# Side-chain swaps in a minibinder against a bacterial cupin

A tyrosine, with its flat ring and polar hydroxyl, stood out among the aliphatic side chains on the β-strands of the site examined here. The target was a bacterial cupin type-2 domain-containing protein, or possibly one domain of it. The binder was a 94-residue miniprotein with a short N-terminal strand and two helices.

Target sequence: MNKEAVDQLFKAGEPNPYGEFFTGQTFLTNLTDTPDGSAGIGVVTFEPGARNNWHIHHDGYQILLVTGGLGWYQEAGQPAQALKKGDVAVTHDGVKHWHGAQADSWFEHIAITAGTPEWLEAVSDAEYTQL

Starting binder sequence: MVISFSDDDDEDGNIELLLRILEIIERQGDRFMDRVSEDVEELIAEGKISKRRARARMKYQKKKIKRIFQKAKEKVQEQIEEERRRRRRRRRRR

This is the structural model for those sequences.
């Protein structure tokens, strides 16, 4: 049973079709009709504790526009940064990173994505709980 | 890189955030348009496409990008109107 997302601006979408690269339950709403991986805009909703794997965008970037809840954003080799409504996270070409909800919060963001993703290892519970 | 813009918390803050998101979406649409031009020019320089085919490809891809970004803006605008309706209801409940 899912609880209503706290402080979200959008209704949660369908279960994320890329969920194999995520830990926990996430939802995706496409804001465009036709993203085939070259460019796209969507809304992603994360249940508490849910997060994507480490990944890299090649020949591209990703812009996260936080619209609700509390999240984490981390680039490899750097401490994780908390995200809150109104924050903007920008991941540049070639930068290994992950993002997702904080343990006690839903998290919602718009993503503007360009380039080709390379999905890497999951963020383990051991790594995540040290945040 | 994380940039914090937040200071707002209510219906007015939600509307301001959504308006700022529209602005960002528009700017990214322009950047995607520029990227199409750059990619097509690279294909021409590498001899992989004729100038005639390059023109057709550029026109098609830019039209696709305009449609994608216009649809996203429309969805955000719908949410702005929903937030404005919520604000009007709260102001009239006195």

All structures and outcomes described here came from calculation, and none was measured experimentally. Each trial made one or more swaps in the baseline, the best design up to that point, and was compared with it. The first baseline was the starting binder, which could not be placed reliably on the target.

## Trial 1: R67K

The R67K swap, in the binder's second helix, left predicted affinity about the same. It kept the positive charge while replacing a guanidinium group with an amine. The lysine formed no consistent contact with the target, and the swap was not kept.

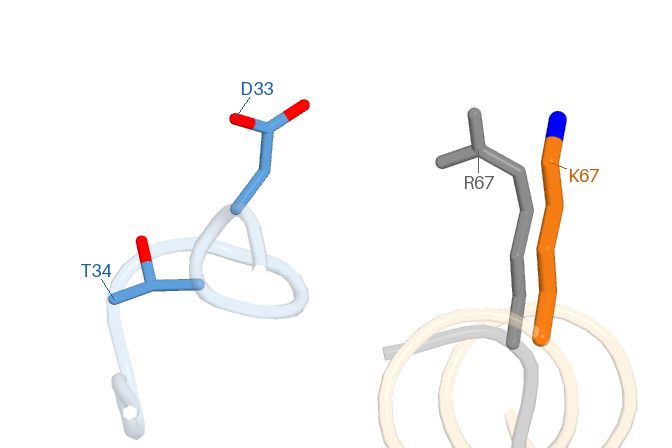
Binder swap R67K near target D33 and T34, with the old side chain in gray, the new one in orange and target residues in blue. Only one of the repeated predictions is pictured each time, with dashes for its possible hydrogen bonds; the text follows the consensus of the predictions, so the two can differ.

## Trial 2: R67Q

The calculation was indifferent to R67Q. A neutral amide removed the charge at this second-helix position, but the binder's placement remained uncertain. With no pose to interpret, the result said little about which chemistry suited the position. Arginine stayed.

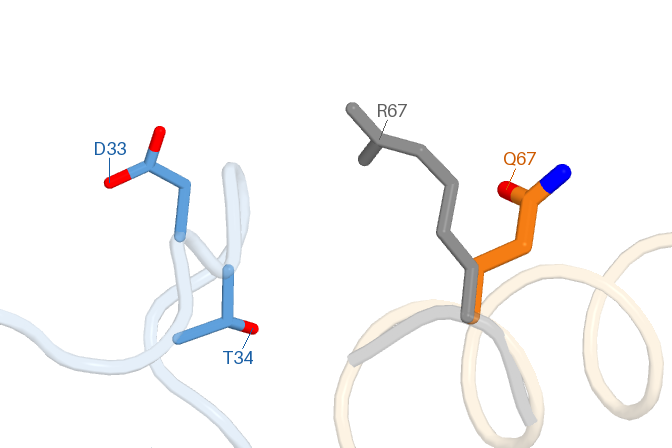
Binder swap R67Q near target D33 and T34.

## Trial 3: I3E and I68V

With I3E and I68V together, predicted affinity was essentially unchanged. The first put an acid in the binder's strand, and the second shortened a hydrophobic side chain in its second helix. No dependable pose emerged, so neither could be judged by its contacts, and the starting design remained the baseline.

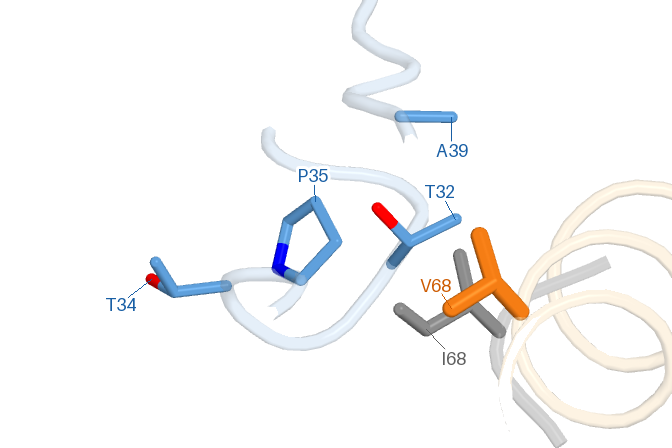
Binder swap I68V near target T32, T34, P35 and A39.

## Trial 4: M1Q

Predicted affinity increased with M1Q, at the tip of the binder's strand. The binder now took a defined position, with the backbone of Q1 hydrogen-bonded to the backbone of target V90, as when neighboring β-strands pair. A polar amide may suit a chain end better than a hydrophobic methionine, but a backbone bond does not itself explain the preference for glutamine. This design became the baseline.

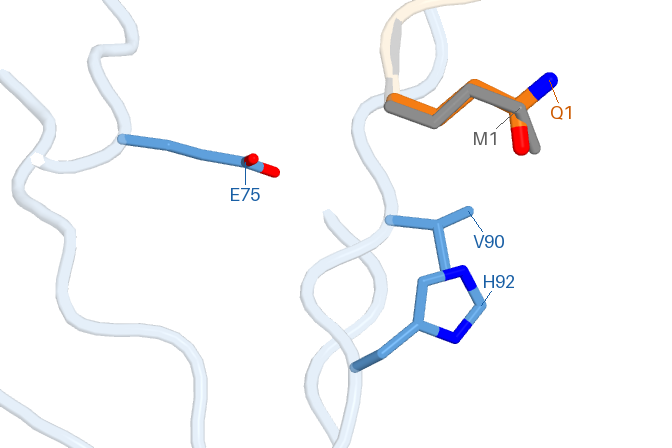
Binder swap M1Q near target E75, V90 and H92.

## Trial 5: F69L

F69L was strongly disfavored by the calculation. In the baseline, this phenylalanine of the second helix lay against target A39 and I41. With leucine, the binder no longer had a reliable placement. Both residues are hydrophobic, so the ring's greater reach and flat face probably mattered, perhaps in covering the space beside the small alanine. F69 was retained.

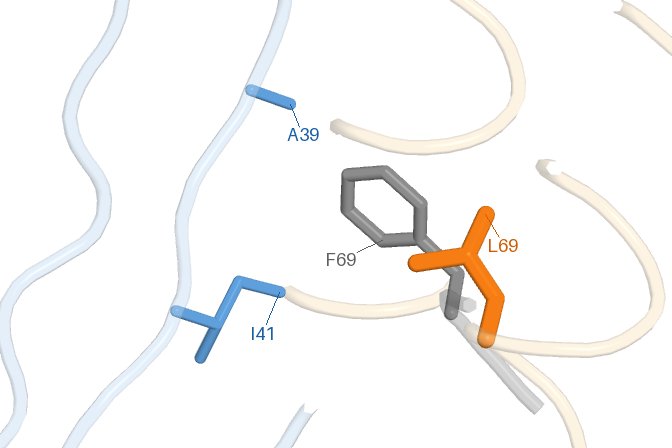
Binder swap F69L, overlaid on the baseline pose, with target A39 and I41.

## Trial 6: I21E

Predicted affinity fell sharply with I21E. Binder I21, in the first helix, had rested on target L65 and I110, both nonpolar strand residues. The glutamate variant could not be positioned with confidence. A carboxylate pays heavily for leaving water, and these side chains offer it no compensating partner, which is the likely reason. The swap was discarded.

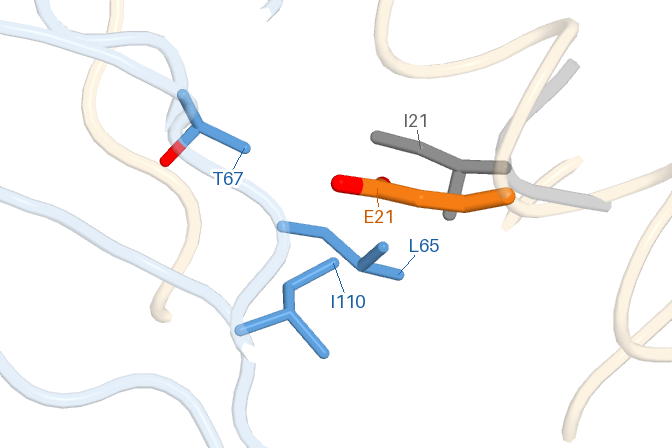
Binder swap I21E, overlaid on the baseline pose, with target L65, T67 and I110.

## Trial 7: Q79N

Q79N, in the binder's second helix, gave lower predicted affinity. Like the glutamine, the asparagine hydrogen-bonded to the backbone of target L9 and touched F10. Elsewhere, however, binder F69 lost contact with target A39. An amide shorter by one methylene may have required the helix to shift to keep its bond, although the local contacts did not reveal a cause. Q79 stayed.

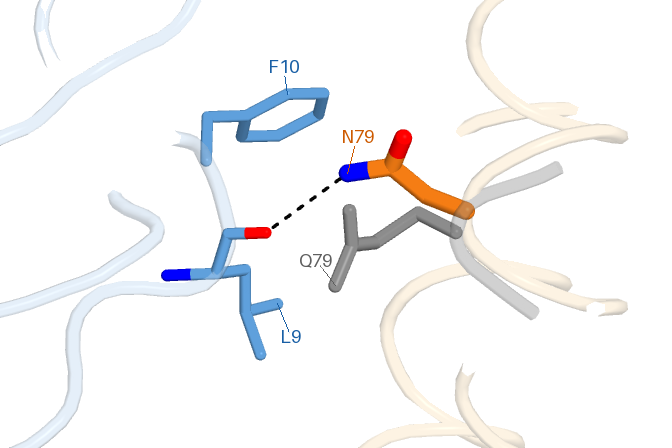
Binder swap Q79N near target L9 and F10.

## Trial 8: Q28E

The calculation disfavored Q28E. From the first helix, binder Q28 had hydrogen-bonded to target Y61, the site's prominent tyrosine, while lying against I63 and I112. With glutamate, the pose became uncertain. The two side chains have nearly the same shape, which points to chemistry: glutamate lacks the amide's hydrogen-bond donor and brings a charge next to two isoleucines. The baseline was unchanged.

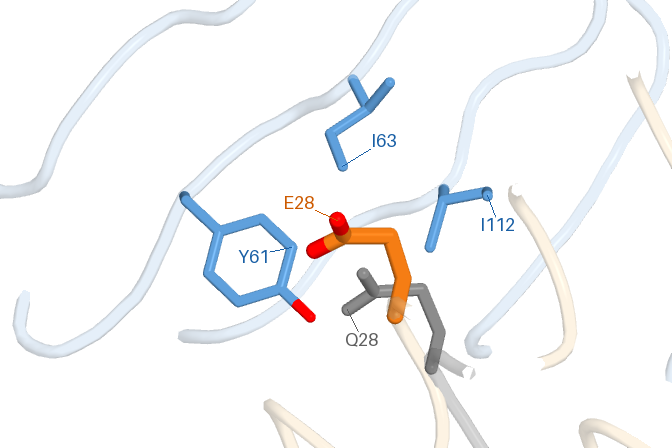
Binder swap Q28E near target Y61, I63 and I112.

## Trial 9: Q79I

Predicted affinity decreased with Q79I. Binder Q79 had combined a hydrogen bond to the target L9 backbone with contact against F10, whereas the isoleucine variant had no well-defined pose. Isoleucine cannot hydrogen-bond through its side chain. Since asparagine had kept the bond and was also disfavored, the position appeared to need both glutamine's polar end and its length. Glutamine was kept.

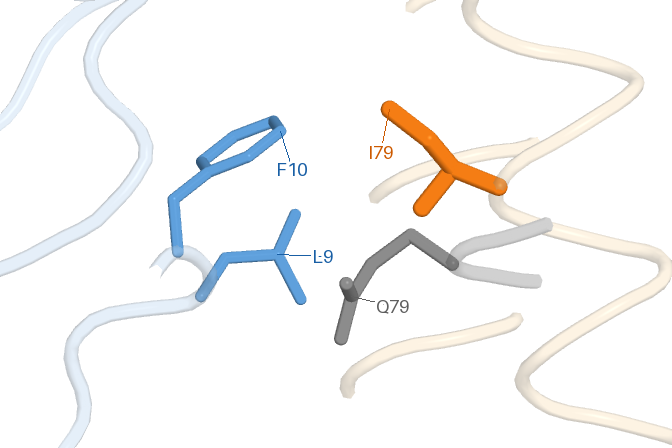
Binder swap Q79I near target L9 and F10.

## Trial 10: L17M

With L17M, predicted affinity was much lower. Binder L17, in the first helix, had nestled against target K85 and G86, and the methionine variant lost that defined arrangement. Glycine has no side chain, so a neighbor can approach its backbone closely. Branched leucine may have fitted there better than flexible, linear methionine, though the contacts did not account for so large an effect. The swap was dropped.

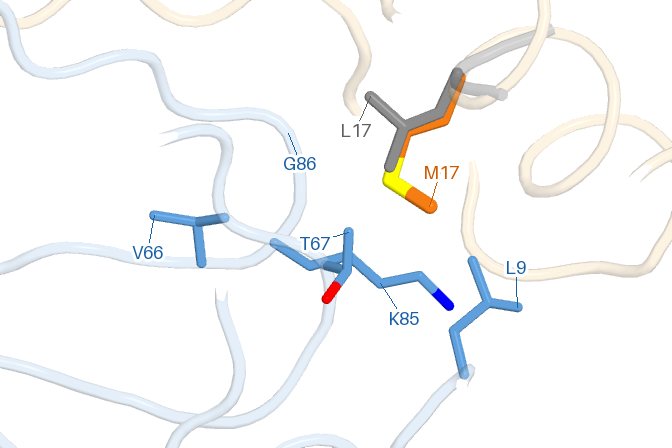
Binder swap L17M near target L9, V66, T67, K85 and G86.

## Trial 11: N14L

N14L caused a large decrease in predicted affinity. Near the start of the first helix, binder N14 had touched target L9 and hydrogen-bonded to K85. The leucine variant could not be placed reliably. Leucine is similar in size but entirely nonpolar in its side chain, so the missing bond to K85 was a plausible cause. N14 remained.

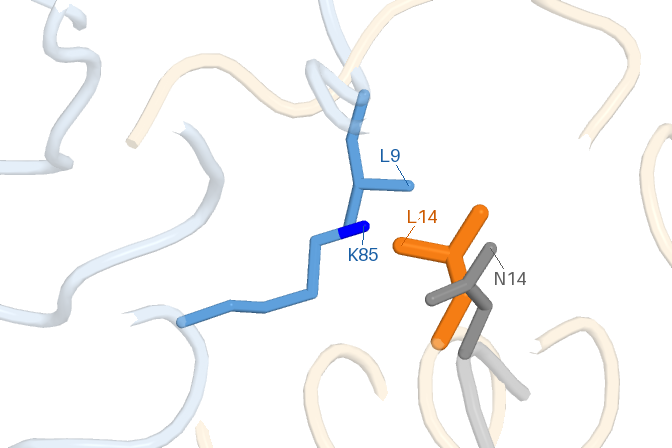
Binder swap N14L, overlaid on the baseline pose, with target L9 and K85.

## Trial 12: S4R and I25L

The pair S4R and I25L was favored by the calculation. In the loop after the binder's strand, S4 had hydrogen-bonded to target D87. Arginine lay along D87, formed a salt bridge with it and reached the backbone of A82 with a hydrogen bond. In the first helix, I25 had only grazed target I41 and I112, whereas leucine, which branches farther from the backbone, settled against both.

Binder I68 also gained contact with target I41, while binder V2, F32 and F69 lost contact with target D87, S38 and A39, respectively. Charge pairing and closer hydrophobic fit could each have helped, but their shares could not be separated. Both swaps entered the baseline.

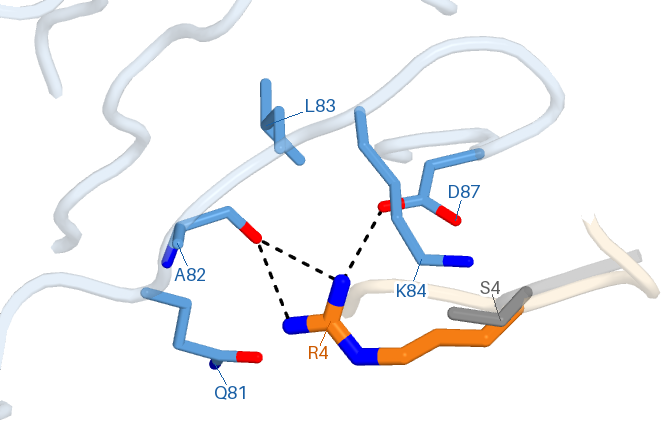
Binder swap S4R near target Q81, A82, L83, K84 and D87.

## Trial 13: R35L

Predicted affinity was lower with R35L, in the binder's first helix. The arginine had hydrogen-bonded to the backbone of target D59, and leucine instead leaned on Y61. Binder R31 lost contact with that tyrosine, and binder L17 with target G86. The new nonpolar contact apparently did not make up for these losses. Arginine was retained.

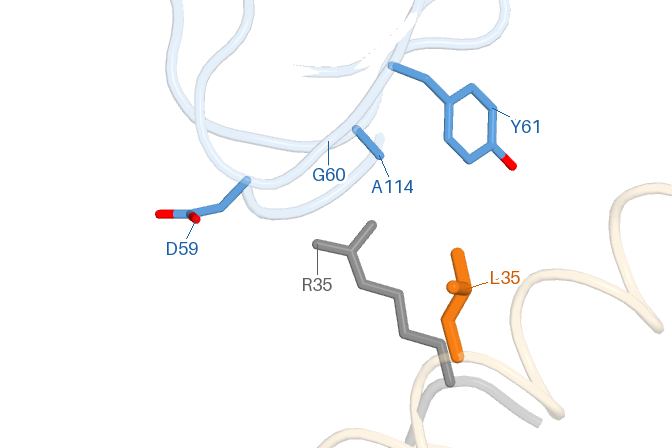
Binder swap R35L near target D59, G60, Y61 and A114.

## Trial 14: F5M and R35K

Combining F5M with R35K decreased predicted affinity. In the binder's loop, F5 had rested on target V88, whereas methionine touched G86. K35 made no persistent contact in place of the arginine's bond to the target D59 backbone. A new salt bridge between binder D7 and target K84 was not enough to compensate. Losing the ring, the guanidinium group or both could have been responsible, and neither swap was kept.

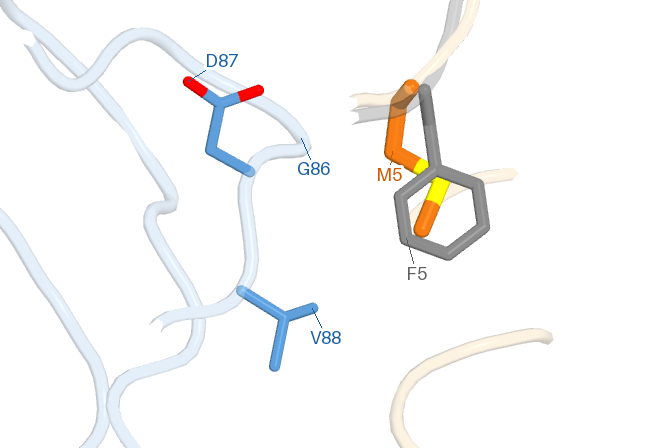
Binder swap F5M near target G86, D87 and V88.

## Trial 15: I68T

I68T gave higher predicted affinity. From the second helix, binder I68 had contacted target T32, T34 and I41. Threonine kept only T32, and binder V2 lost contact with target A89, so the contacts did not explain the gain. A smaller side chain with a hydroxyl may be easier to accommodate beside this polar target loop. The variant became the baseline.

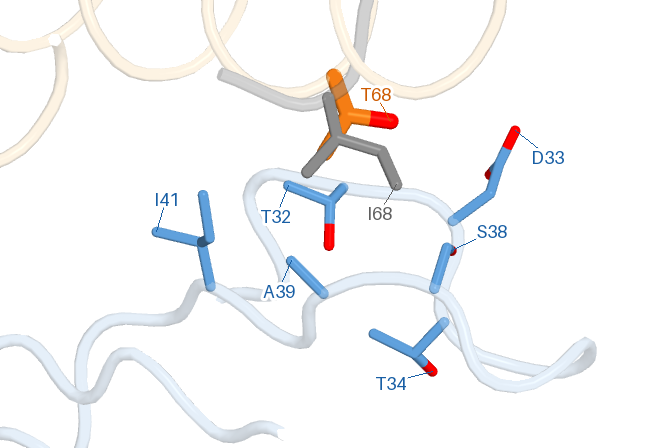
Binder swap I68T near target T32, D33, T34, S38, A39 and I41.

## Trial 16: N14W

The calculation strongly disfavored N14W. In place of the binder asparagine's contact with target L9 and hydrogen bond to K85, there was no dependable pose. The bulky indole may have crowded the site, but the much smaller leucine had also been strongly disfavored. What both lack is a side-chain hydrogen-bond acceptor. The swap was not adopted.

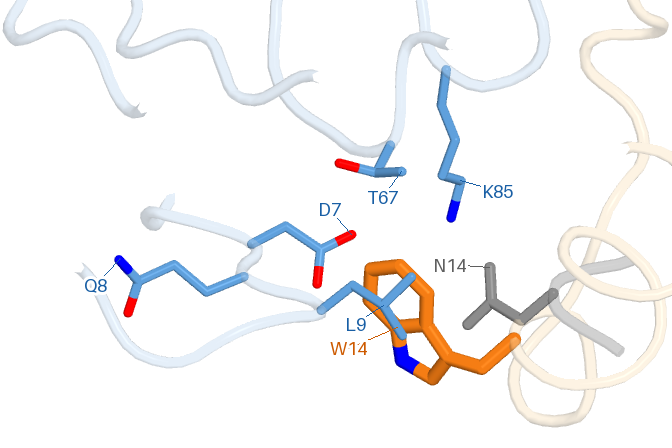
Binder swap N14W near target D7, Q8, L9, T67 and K85.

## Trial 17: V2H

Predicted affinity dropped steeply with V2H. Valine in the binder's strand had fitted against target Y73, Q81 and L83, whereas histidine found no lasting contact. Distant interactions also disappeared: the hydrogen bond from binder R35 to the target D59 backbone, and a salt bridge between binder K64 and target D36. Valine is compact and suits β-strands, and the larger, more polar ring probably disturbed the seating of the whole binder. V2 stayed.

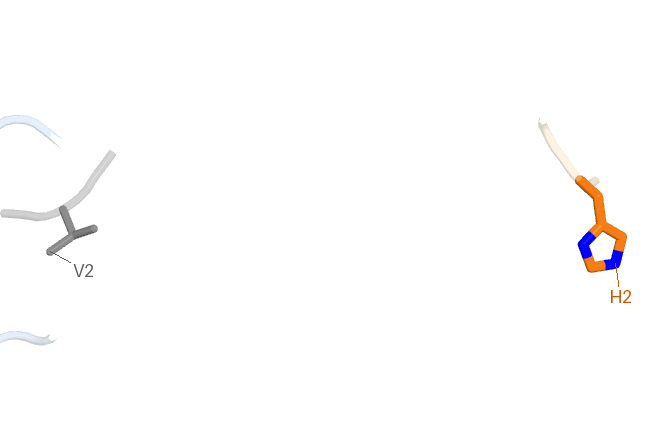
Binder swap V2H, with the baseline binder overlaid on the variant's pose and no target residue near enough to be drawn.

## Trial 18: N14V

With N14V, predicted affinity was far lower. The binder again lacked a reliable pose, where asparagine had engaged target L9 and K85. Valine is small, so excess bulk could not explain all the results at this position. Valine, leucine and tryptophan all removed the amide that bonded to K85, making its loss the simplest shared explanation. Asparagine was kept.

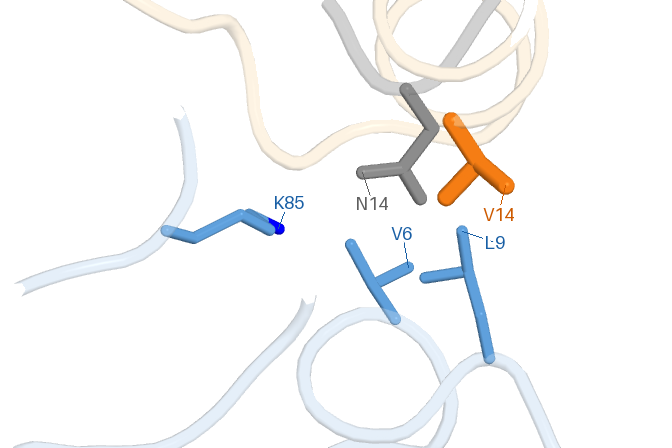
Binder swap N14V near target V6, L9 and K85.

## Trial 19: F32M

F32M increased predicted affinity. In the first helix, binder F32 had contacted target A39, Y61, I112 and A114. Methionine kept A39 and Y61, gave up the other two and added S38. Binder K64 gained a hydrogen bond to the target D36 backbone, and binder F69 reached target I112. Meanwhile, binder Q28 lost contact with I112, R31 with Y61, and R35 its bond to the D59 backbone.

A slimmer, flexible side chain may have let the second helix settle more favorably against the target. The gain also suggested that the bond to D59 was dispensable in this arrangement. The swap was carried forward.

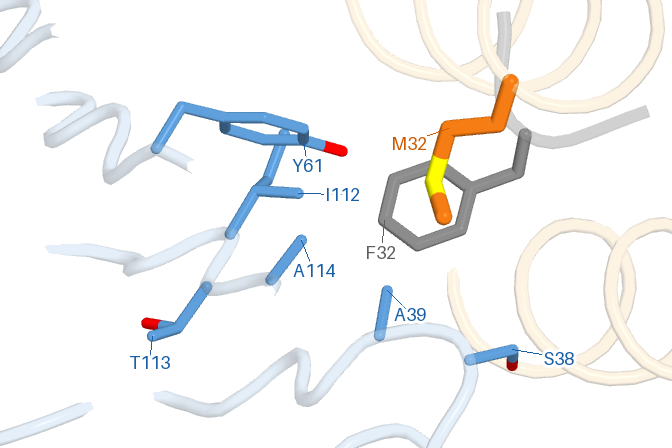
Binder swap F32M near target S38, A39, Y61, I112, T113 and A114.

## The final design

The best design overall carried M1Q, S4R, I25L, F32M and I68T. Its predicted affinity was far higher than that of the starting binder, and its interface was modelled with confidence.

Final binder sequence: QVIRFSDDDDEDGNIELLLRILEILERQGDRMMDRVSEDVEELIAEGKISKRRARARMKYQKKKIKRTFQKAKEKVQEQIEEERRRRRRRRRRR

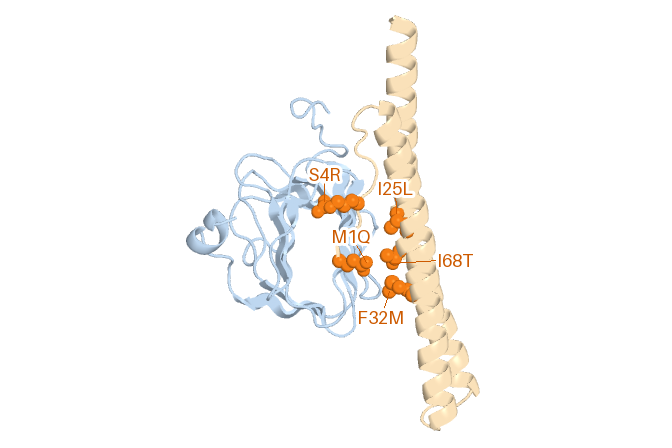
The final complex, with the target in pale blue, the binder in pale orange and side chains that differ from the start as orange spheres.

## What the predictions favor against this target

The predictions favored hydrophobic side chains over the target's nonpolar strand residues. Binder I21 covered target L65 and I110, L25 covered I41 and I112, and F69 spanned A39, I41 and I112. Shape mattered as well, with an aromatic ring preferred at binder position 69, leucine at 17 against target K85 and G86, and flexible methionine at 32 beside target Y61.

At one edge, the binder's strand paired through the backbones of Q1 and I3 with target V90 and V88. Glutamine was preferred at position 1 and compact valine at 2. Binder R4 and D7 formed salt bridges with target D87 and K84, although R4 also lay near the like charge of K84 and was tested only together with L25.

Neutral polar side chains were favored where hydrogen-bond partners bordered nonpolar surface: binder N14 for target K85, Q28 for Y61, and Q79 for the L9 backbone. Binder T68 belonged with them, since in the final model it hydrogen-bonded to target S38 while touching T32 and I41.

The calculations argued against acids at binder positions 21 and 28, hydrophobic replacements at 14, 35 and 79, a shorter amide at 79 and histidine at 2. Even the conservative swaps F69L and L17M were strongly disfavored, so the predictions favored matching each side chain's shape to its part of the site as well as its polarity.